The target is a thioredoxin family protein from a Gemmatimonadota bacterium.

Target sequence: MKSCSVELVYFSGCPNAGLARDNIRAALLEVGRDDRWVEWDQEEAATPARYKPFSSPTVLVNGQDVQDVMGSPGTGMGRSCRAGDTPSVHQIVKAIRGNG

Starting nanobody (VHH), numbered sequentially like the target: QVQLQESGGGLVMTGGSLRLSCAVSGRTDSINLMAWFRQAPGKEREFVSGMFWIQGNTYSADSVKDRFTISRDKTKNTVYLQMNSLKPEDTAVYYCAALSSDSPYLTFKERTFNYWGQGTQVTVSS

All structures and outcomes described here are computed predictions, not measurements.

The first mutant carries L106I in the binder's CDR3. L106 packs against target R36 and forms backbone hydrogen bonds with target W37 and E39. The predicted verdict is an impaired binder. Isoleucine keeps these contacts, although binder F52 loses touch with target W37. A side chain that branches next to the backbone may fit this closely paired segment less well.

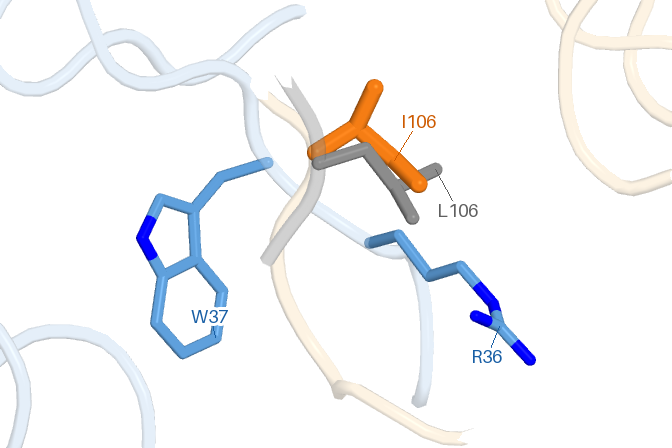
L106I beside target R36 and W37, with the old side chain gray, the new one orange and target residues blue. Only one of the repeated predictions is pictured each time, with dashes for its possible hydrogen bonds; the text goes by what most predictions agree on, which may be fewer bonds.

The next mutant combines N57D, L106H and K109R. In CDR2, N57 grazes target S3, C4 and S5; in CDR3, L106 lies against target R36, and K109 forms a salt bridge with target D41 and touches E44. This binder likely ranks far below the current lead, still the starting design. D57 hydrogen-bonds to target S3 and R109 bridges both acids, but binder S101, S103 and P104 lose their backbone bonds to target R36 and W37. That loosening of CDR3 probably outweighs the gains.

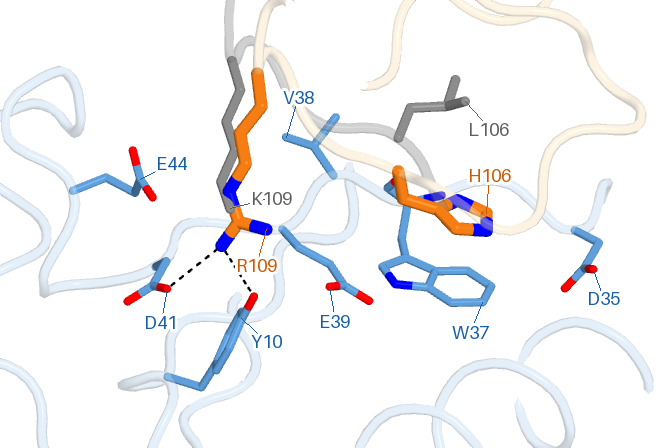
L106H and K109R with target W37, E39, D41 and E44.

Y59M, S103Q and L106V follow. Y59 in CDR2 covers target E7, V38 and W40, while the backbone of S103 and the side chain of L106 meet target R36. A loss in affinity is predicted. M59 retains only target W40, V106 shifts onto target V38, and Q103 keeps its backbone bond. Reduced coverage at 59 and branching at 106 could both contribute.

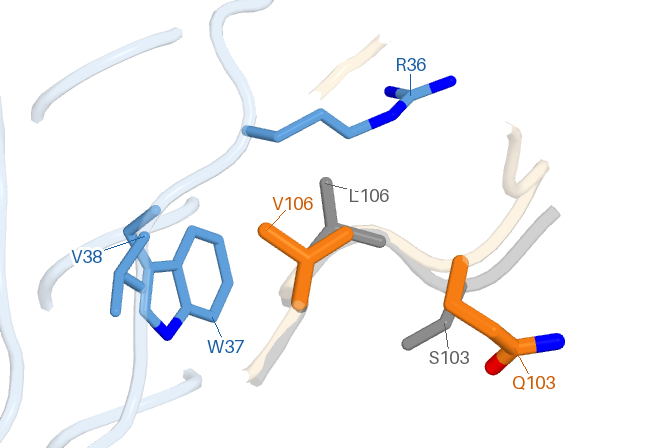
L106V and S103Q near target R36, W37 and V38.

D102T replaces a CDR3 residue that only brushes target R36. With this mutation, binding would probably be about the same. Threonine is equally peripheral, suggesting that the aspartate's charge contributes little. The current lead stands.

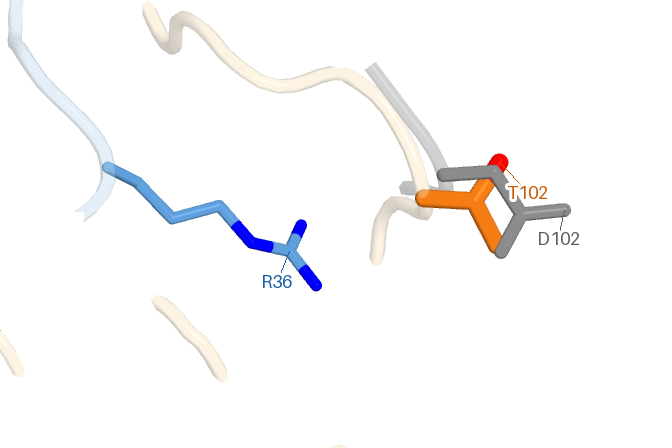
D102T beside target R36.

S101T, D102R and F108Y are tested together in CDR3. S101 bonds to target R36 through its backbone, D102 lies at the edge of that arginine, and F108 rests on target V38 and W40. The modelled result is an equivalent binder, which is not carried forward. Contacts are unchanged, consistent with 101 acting through its backbone and 108 keeping an aromatic ring.

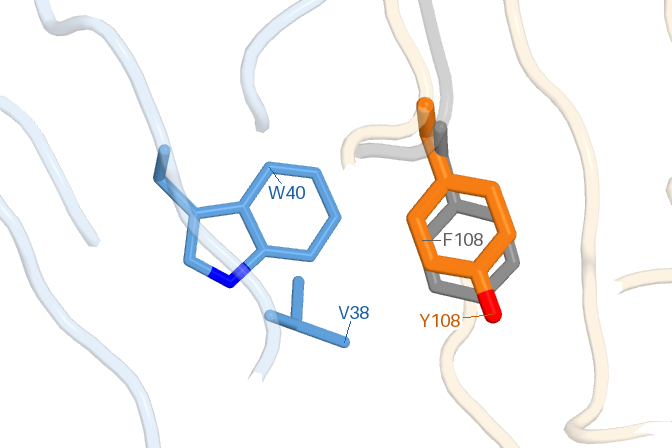
F108Y against target V38 and W40.

P104G, L106S and K109A alter the CDR3 residues that pack against target W37, R36 and E44, respectively; K109 also pairs with target D41. The mutant likely ranks far below the current lead. No reliable binding pose emerges, so its contacts cannot be interpreted. Shrinking these side chains together may remove too much packing and leave the loop too flexible.

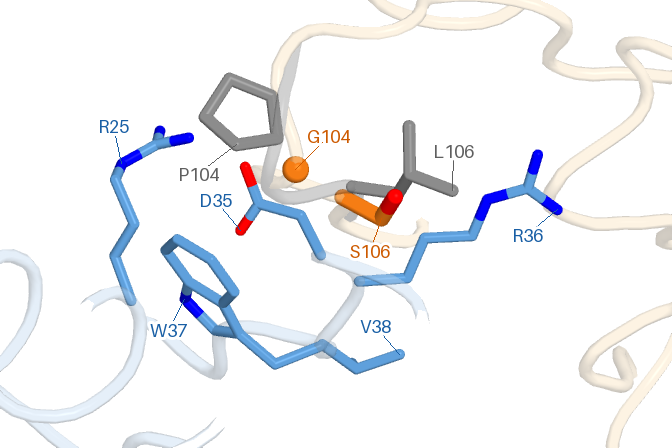
L106S and P104G with target R36, W37 and V38.

F52T changes a CDR2 ring that lies across target R36, W37 and V38. A gain in affinity is predicted, and this mutant becomes the current lead. T52 only skims target V38, while binder Q55 gains contact with target D35. The contacts do not readily explain the gain, though a smaller residue may let the neighboring loops settle.

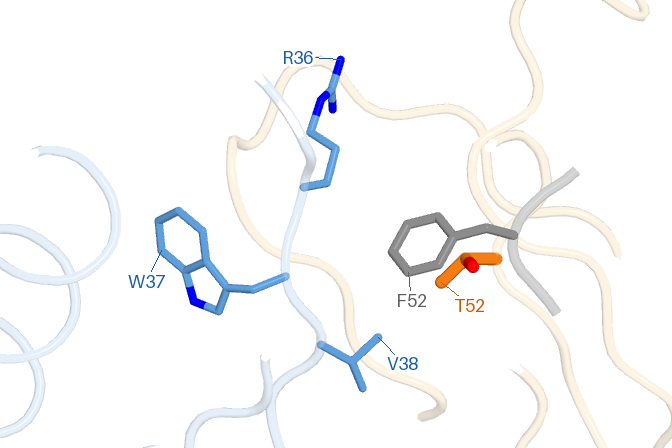
F52T near target R36, W37 and V38.

The next mutant carries S103A, K109E and R111W in CDR3. The S103 backbone bonds to target R36, and K109 and R111 form salt bridges with target D41 and E44, respectively. These mutations would probably compromise binding. E109 places a negative charge beside both acids, W111 makes no stable contact, and binder P104 loses its backbone bond to target W37. Repulsion and the lost salt bridges are the likely causes.

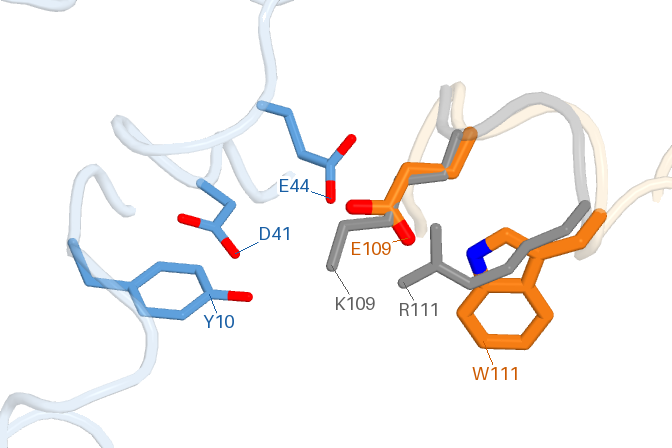
K109E and R111W with target D41 and E44.

Y59V, P104W and Y105W come next. Y59 spans target E7, V38 and W40, P104 sits on target W37, and Y105 in CDR3 contacts target R21, W37 and E39. The prediction is an equivalent binder, leaving the current lead in place. V59 touches only target W40, W104 additionally reaches target R25 and D34, and W105 keeps the tyrosine's partners. Gains and losses may cancel.

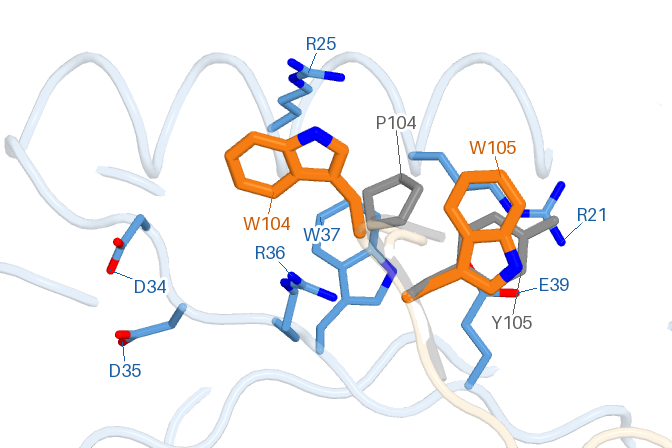
P104W and Y105W with target R21, R25, D34, W37 and E39.

S103A, P104T and Y105D alter the CDR3 stretch that bonds to target R36, packs on W37 and reaches R21 and E39. This binder is expected to rank far below the current lead. T104 hydrogen-bonds to target R25 and D105 forms a salt bridge with target R21, but D105 also approaches the like-charged target E39. That repulsion and the missing aromatic ring plausibly dominate.

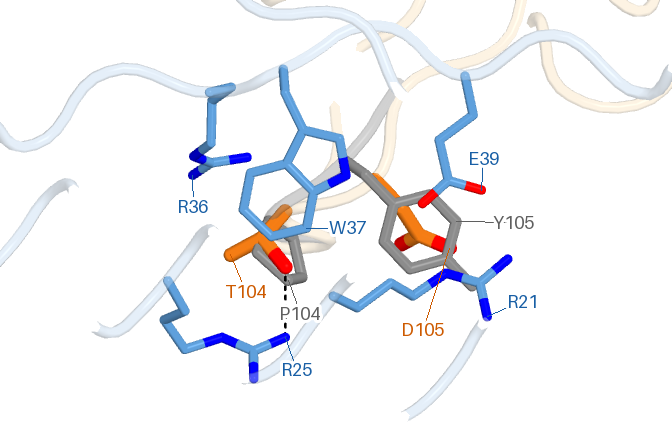
Y105D and P104T with target R21, R25, W37 and E39.

L106I is now tested in the F52T background, where the leucine still packs against target R36. A large loss in affinity is predicted. Isoleucine keeps the backbone bonds to target W37 and E39 but moves from R36 to V38. As the mutation again acts alone, leucine's shape appears to matter beyond its hydrophobicity.

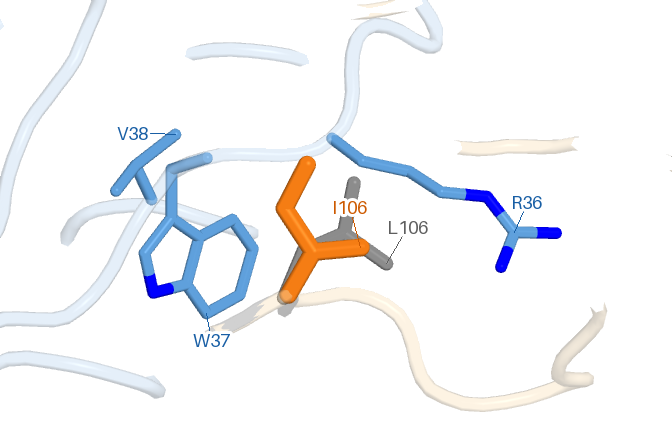
L106I beside target R36, W37 and V38.

Another mutant combines N57Y, S103E and L106I. N57 touches target S5, while S103 and L106 both engage target R36. Binding would probably be severely compromised. Y57 packs and hydrogen-bonds along target S3, C4 and S5, but I106 again leaves R36, and binder Q55 loses target D35. L106I could account for the result, so the other mutations cannot be judged.

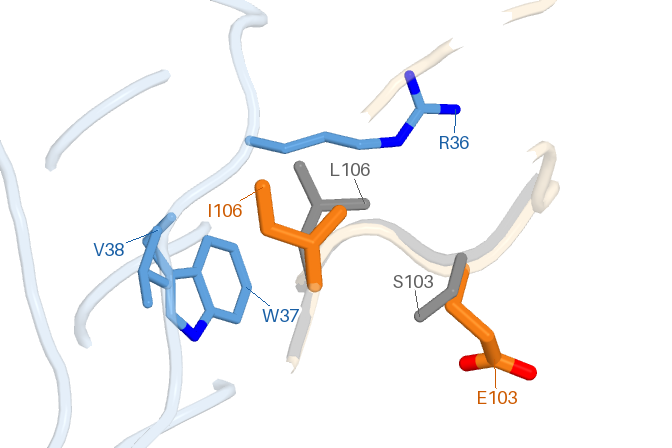
L106I and S103E near target R36, W37 and V38.

P104S replaces the proline that packs on target W37 and bonds to its backbone. The computed verdict is an equivalent binder, and the current lead is kept. Serine preserves both interactions, so the proline ring seems dispensable.

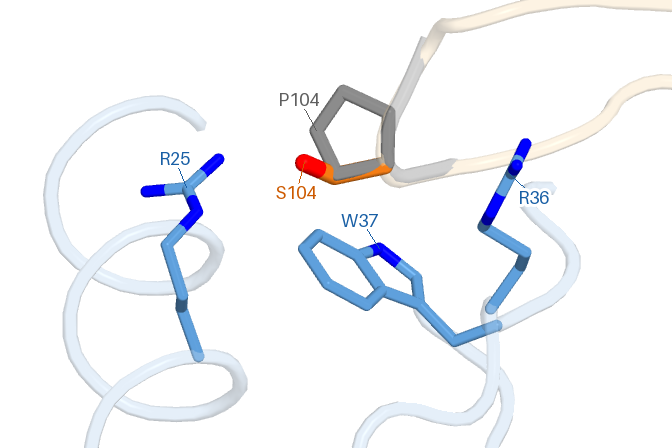
P104S with target R25, R36 and W37.

D102N removes the charge from a residue in marginal contact with target R36. The mutant likely ranks alongside the current lead and does not replace it. Asparagine is just as weakly engaged, again suggesting a tolerant position.

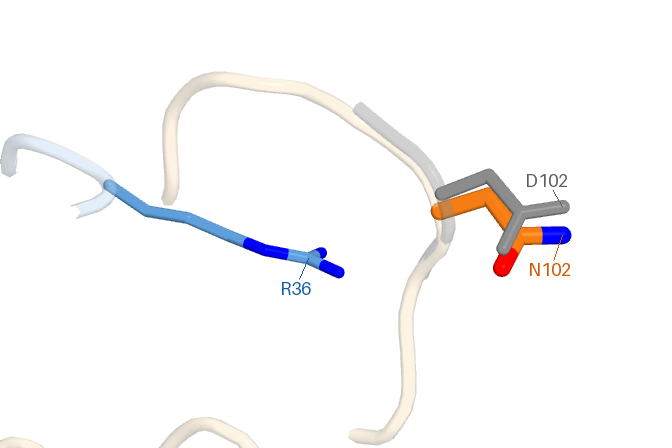
D102N beside target R36.

N32K, S103F and Y105F are introduced together. N32 in CDR1 grazes target R36, the S103 backbone bonds to it, and Y105 packs against target R21, W37 and E39. Affinity is predicted to fall sharply. Both phenylalanines retain the earlier contacts, but K32 brings a positive charge near target R36, and binder P104 loses its backbone bond to target W37. Repulsion is a plausible cause, although it is not isolated.

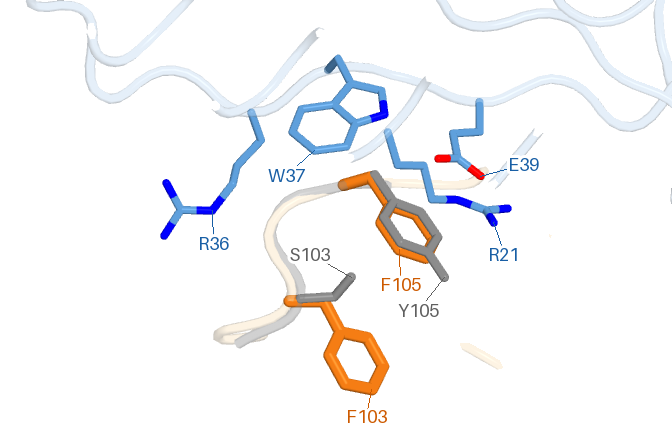
Y105F and S103F with target R21, R36, W37 and E39.

N57K, Y59F and F108L change residues that touch target S5, target E7, V38 and W40, and target V38 and W40, respectively. Binding would probably be greatly weakened. K57 stays on target S5, but F59 loses target E7, L108 loses target V38, and binder Q55 loses target D35. Thinner coverage of the target's strands may be responsible.

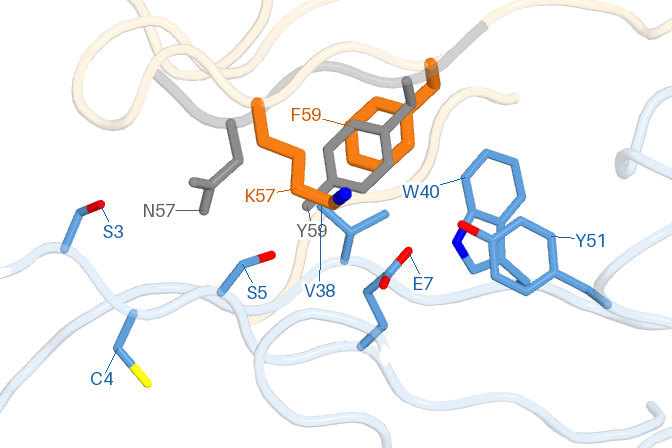
Y59F and N57K with target S5, E7, V38 and W40.

N32D, L33G and K109Y form the next mutant. N32 lies at the edge of target R36, its CDR1 neighbor L33 has no stable target contact, and K109 pairs with target D41 and touches E44. The predicted verdict is an improved binder, which becomes the current lead.

D32 forms a salt bridge with target R36, while G33 remains out of contact. Y109 packs against target W40, E44, A46 and T47 and hydrogen-bonds to T47 and the D41 backbone. Binder framework residues S60 and D62 also engage target R50, although binder P104 loses its backbone bond to target W37. Complementary charge at 32 and broader packing at 109 may both help, but their effects cannot be separated.

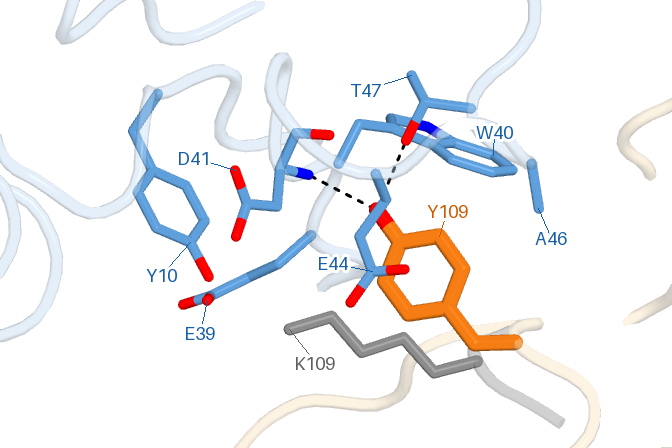
K109Y with target W40, D41, E44, A46 and T47.

Q55T, S101T and P104S are added to this design. Q55 in CDR2 now hydrogen-bonds to target D35, the S101 backbone bonds to target R36, and P104 rests on target W37. The mutant likely ranks above the current lead and replaces it. T55 packs against target S3 and D35, T101 adds packing on target R36, and S104 stays on W37, while binder N57 loses hydrogen bonds to target S3 and C4. P104S alone was neutral earlier, so the threonines' added packing is the likelier explanation.

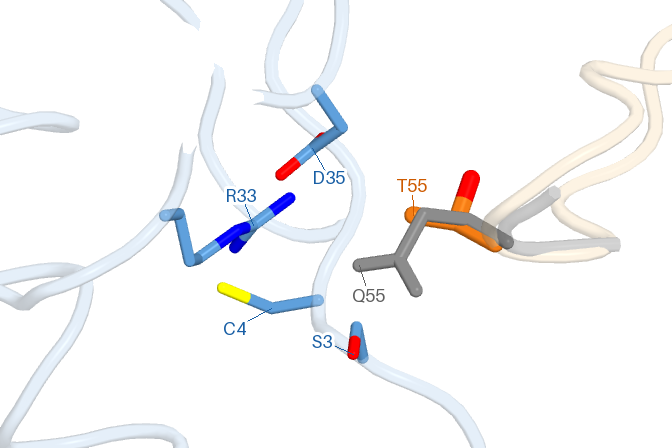
Q55T with target S3, C4, R33 and D35.

S104Y enlarges the serine that contacts target W37. Affinity is predicted to stay about level, so serine is retained. Tyrosine packs on W37 and adds packing and a hydrogen bond with target R25, but reaching this helix appears to bring little net benefit.

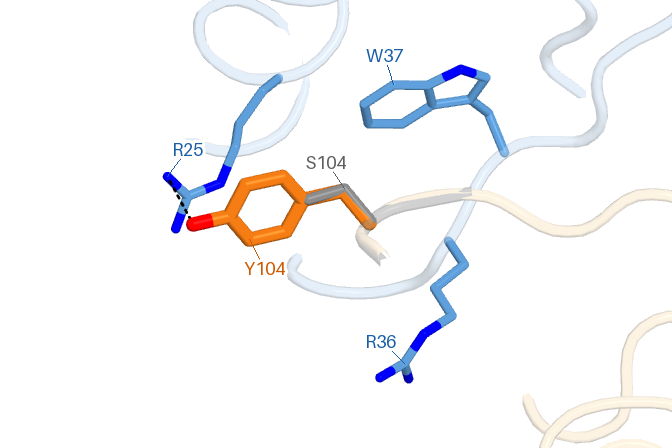
S104Y with target R25, R36 and W37.

The best design overall carries N32D, L33G, F52T, Q55T, S101T, P104S and K109Y. It is predicted to bind far better than the starting design, with a confidently modelled interface.

Final sequence: QVQLQESGGGLVMTGGSLRLSCAVSGRTDSIDGMAWFRQAPGKEREFVSGMTWITGNTYSADSVKDRFTISRDKTKNTVYLQMNSLKPEDTAVYYCAALSTDSSYLTFYERTFNYWGQGTQVTVSS

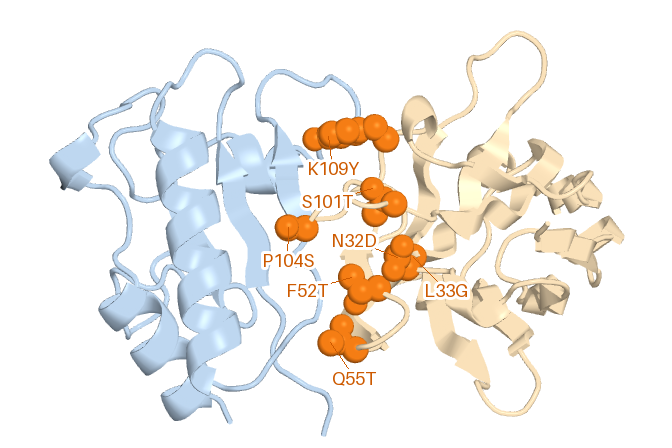
The final complex, with the target pale blue, the binder pale orange and side chains that differ from the start as orange spheres.

The predictions favor a binder whose CDR3 runs along target residues R36 to D41, anchored by backbone hydrogen bonds from binder positions 101, 103 and 106. Leucine is preferred at 106, and the best designs keep aromatic residues at 105, against target R21, W37 and E39, and at 59 and 108, over target V38 and W40. Threonine is favored over phenylalanine at 52. Support from combined mutations points to aspartate at 32 facing target R36, threonines at 55 and 101, and tyrosine at 109 reaching target E44, A46 and T47. Binder D62 and R111 supply salt bridges to target R50 and E44, while positions 102 and 104 tolerate varied side chains.

The predictions disfavor isoleucine at 106, and every other replacement tried there also appears in a poorer mutant. They likewise argue against positive charge at 32, negative charge at 105 or 109, and shrinking several CDR3 contact residues at once.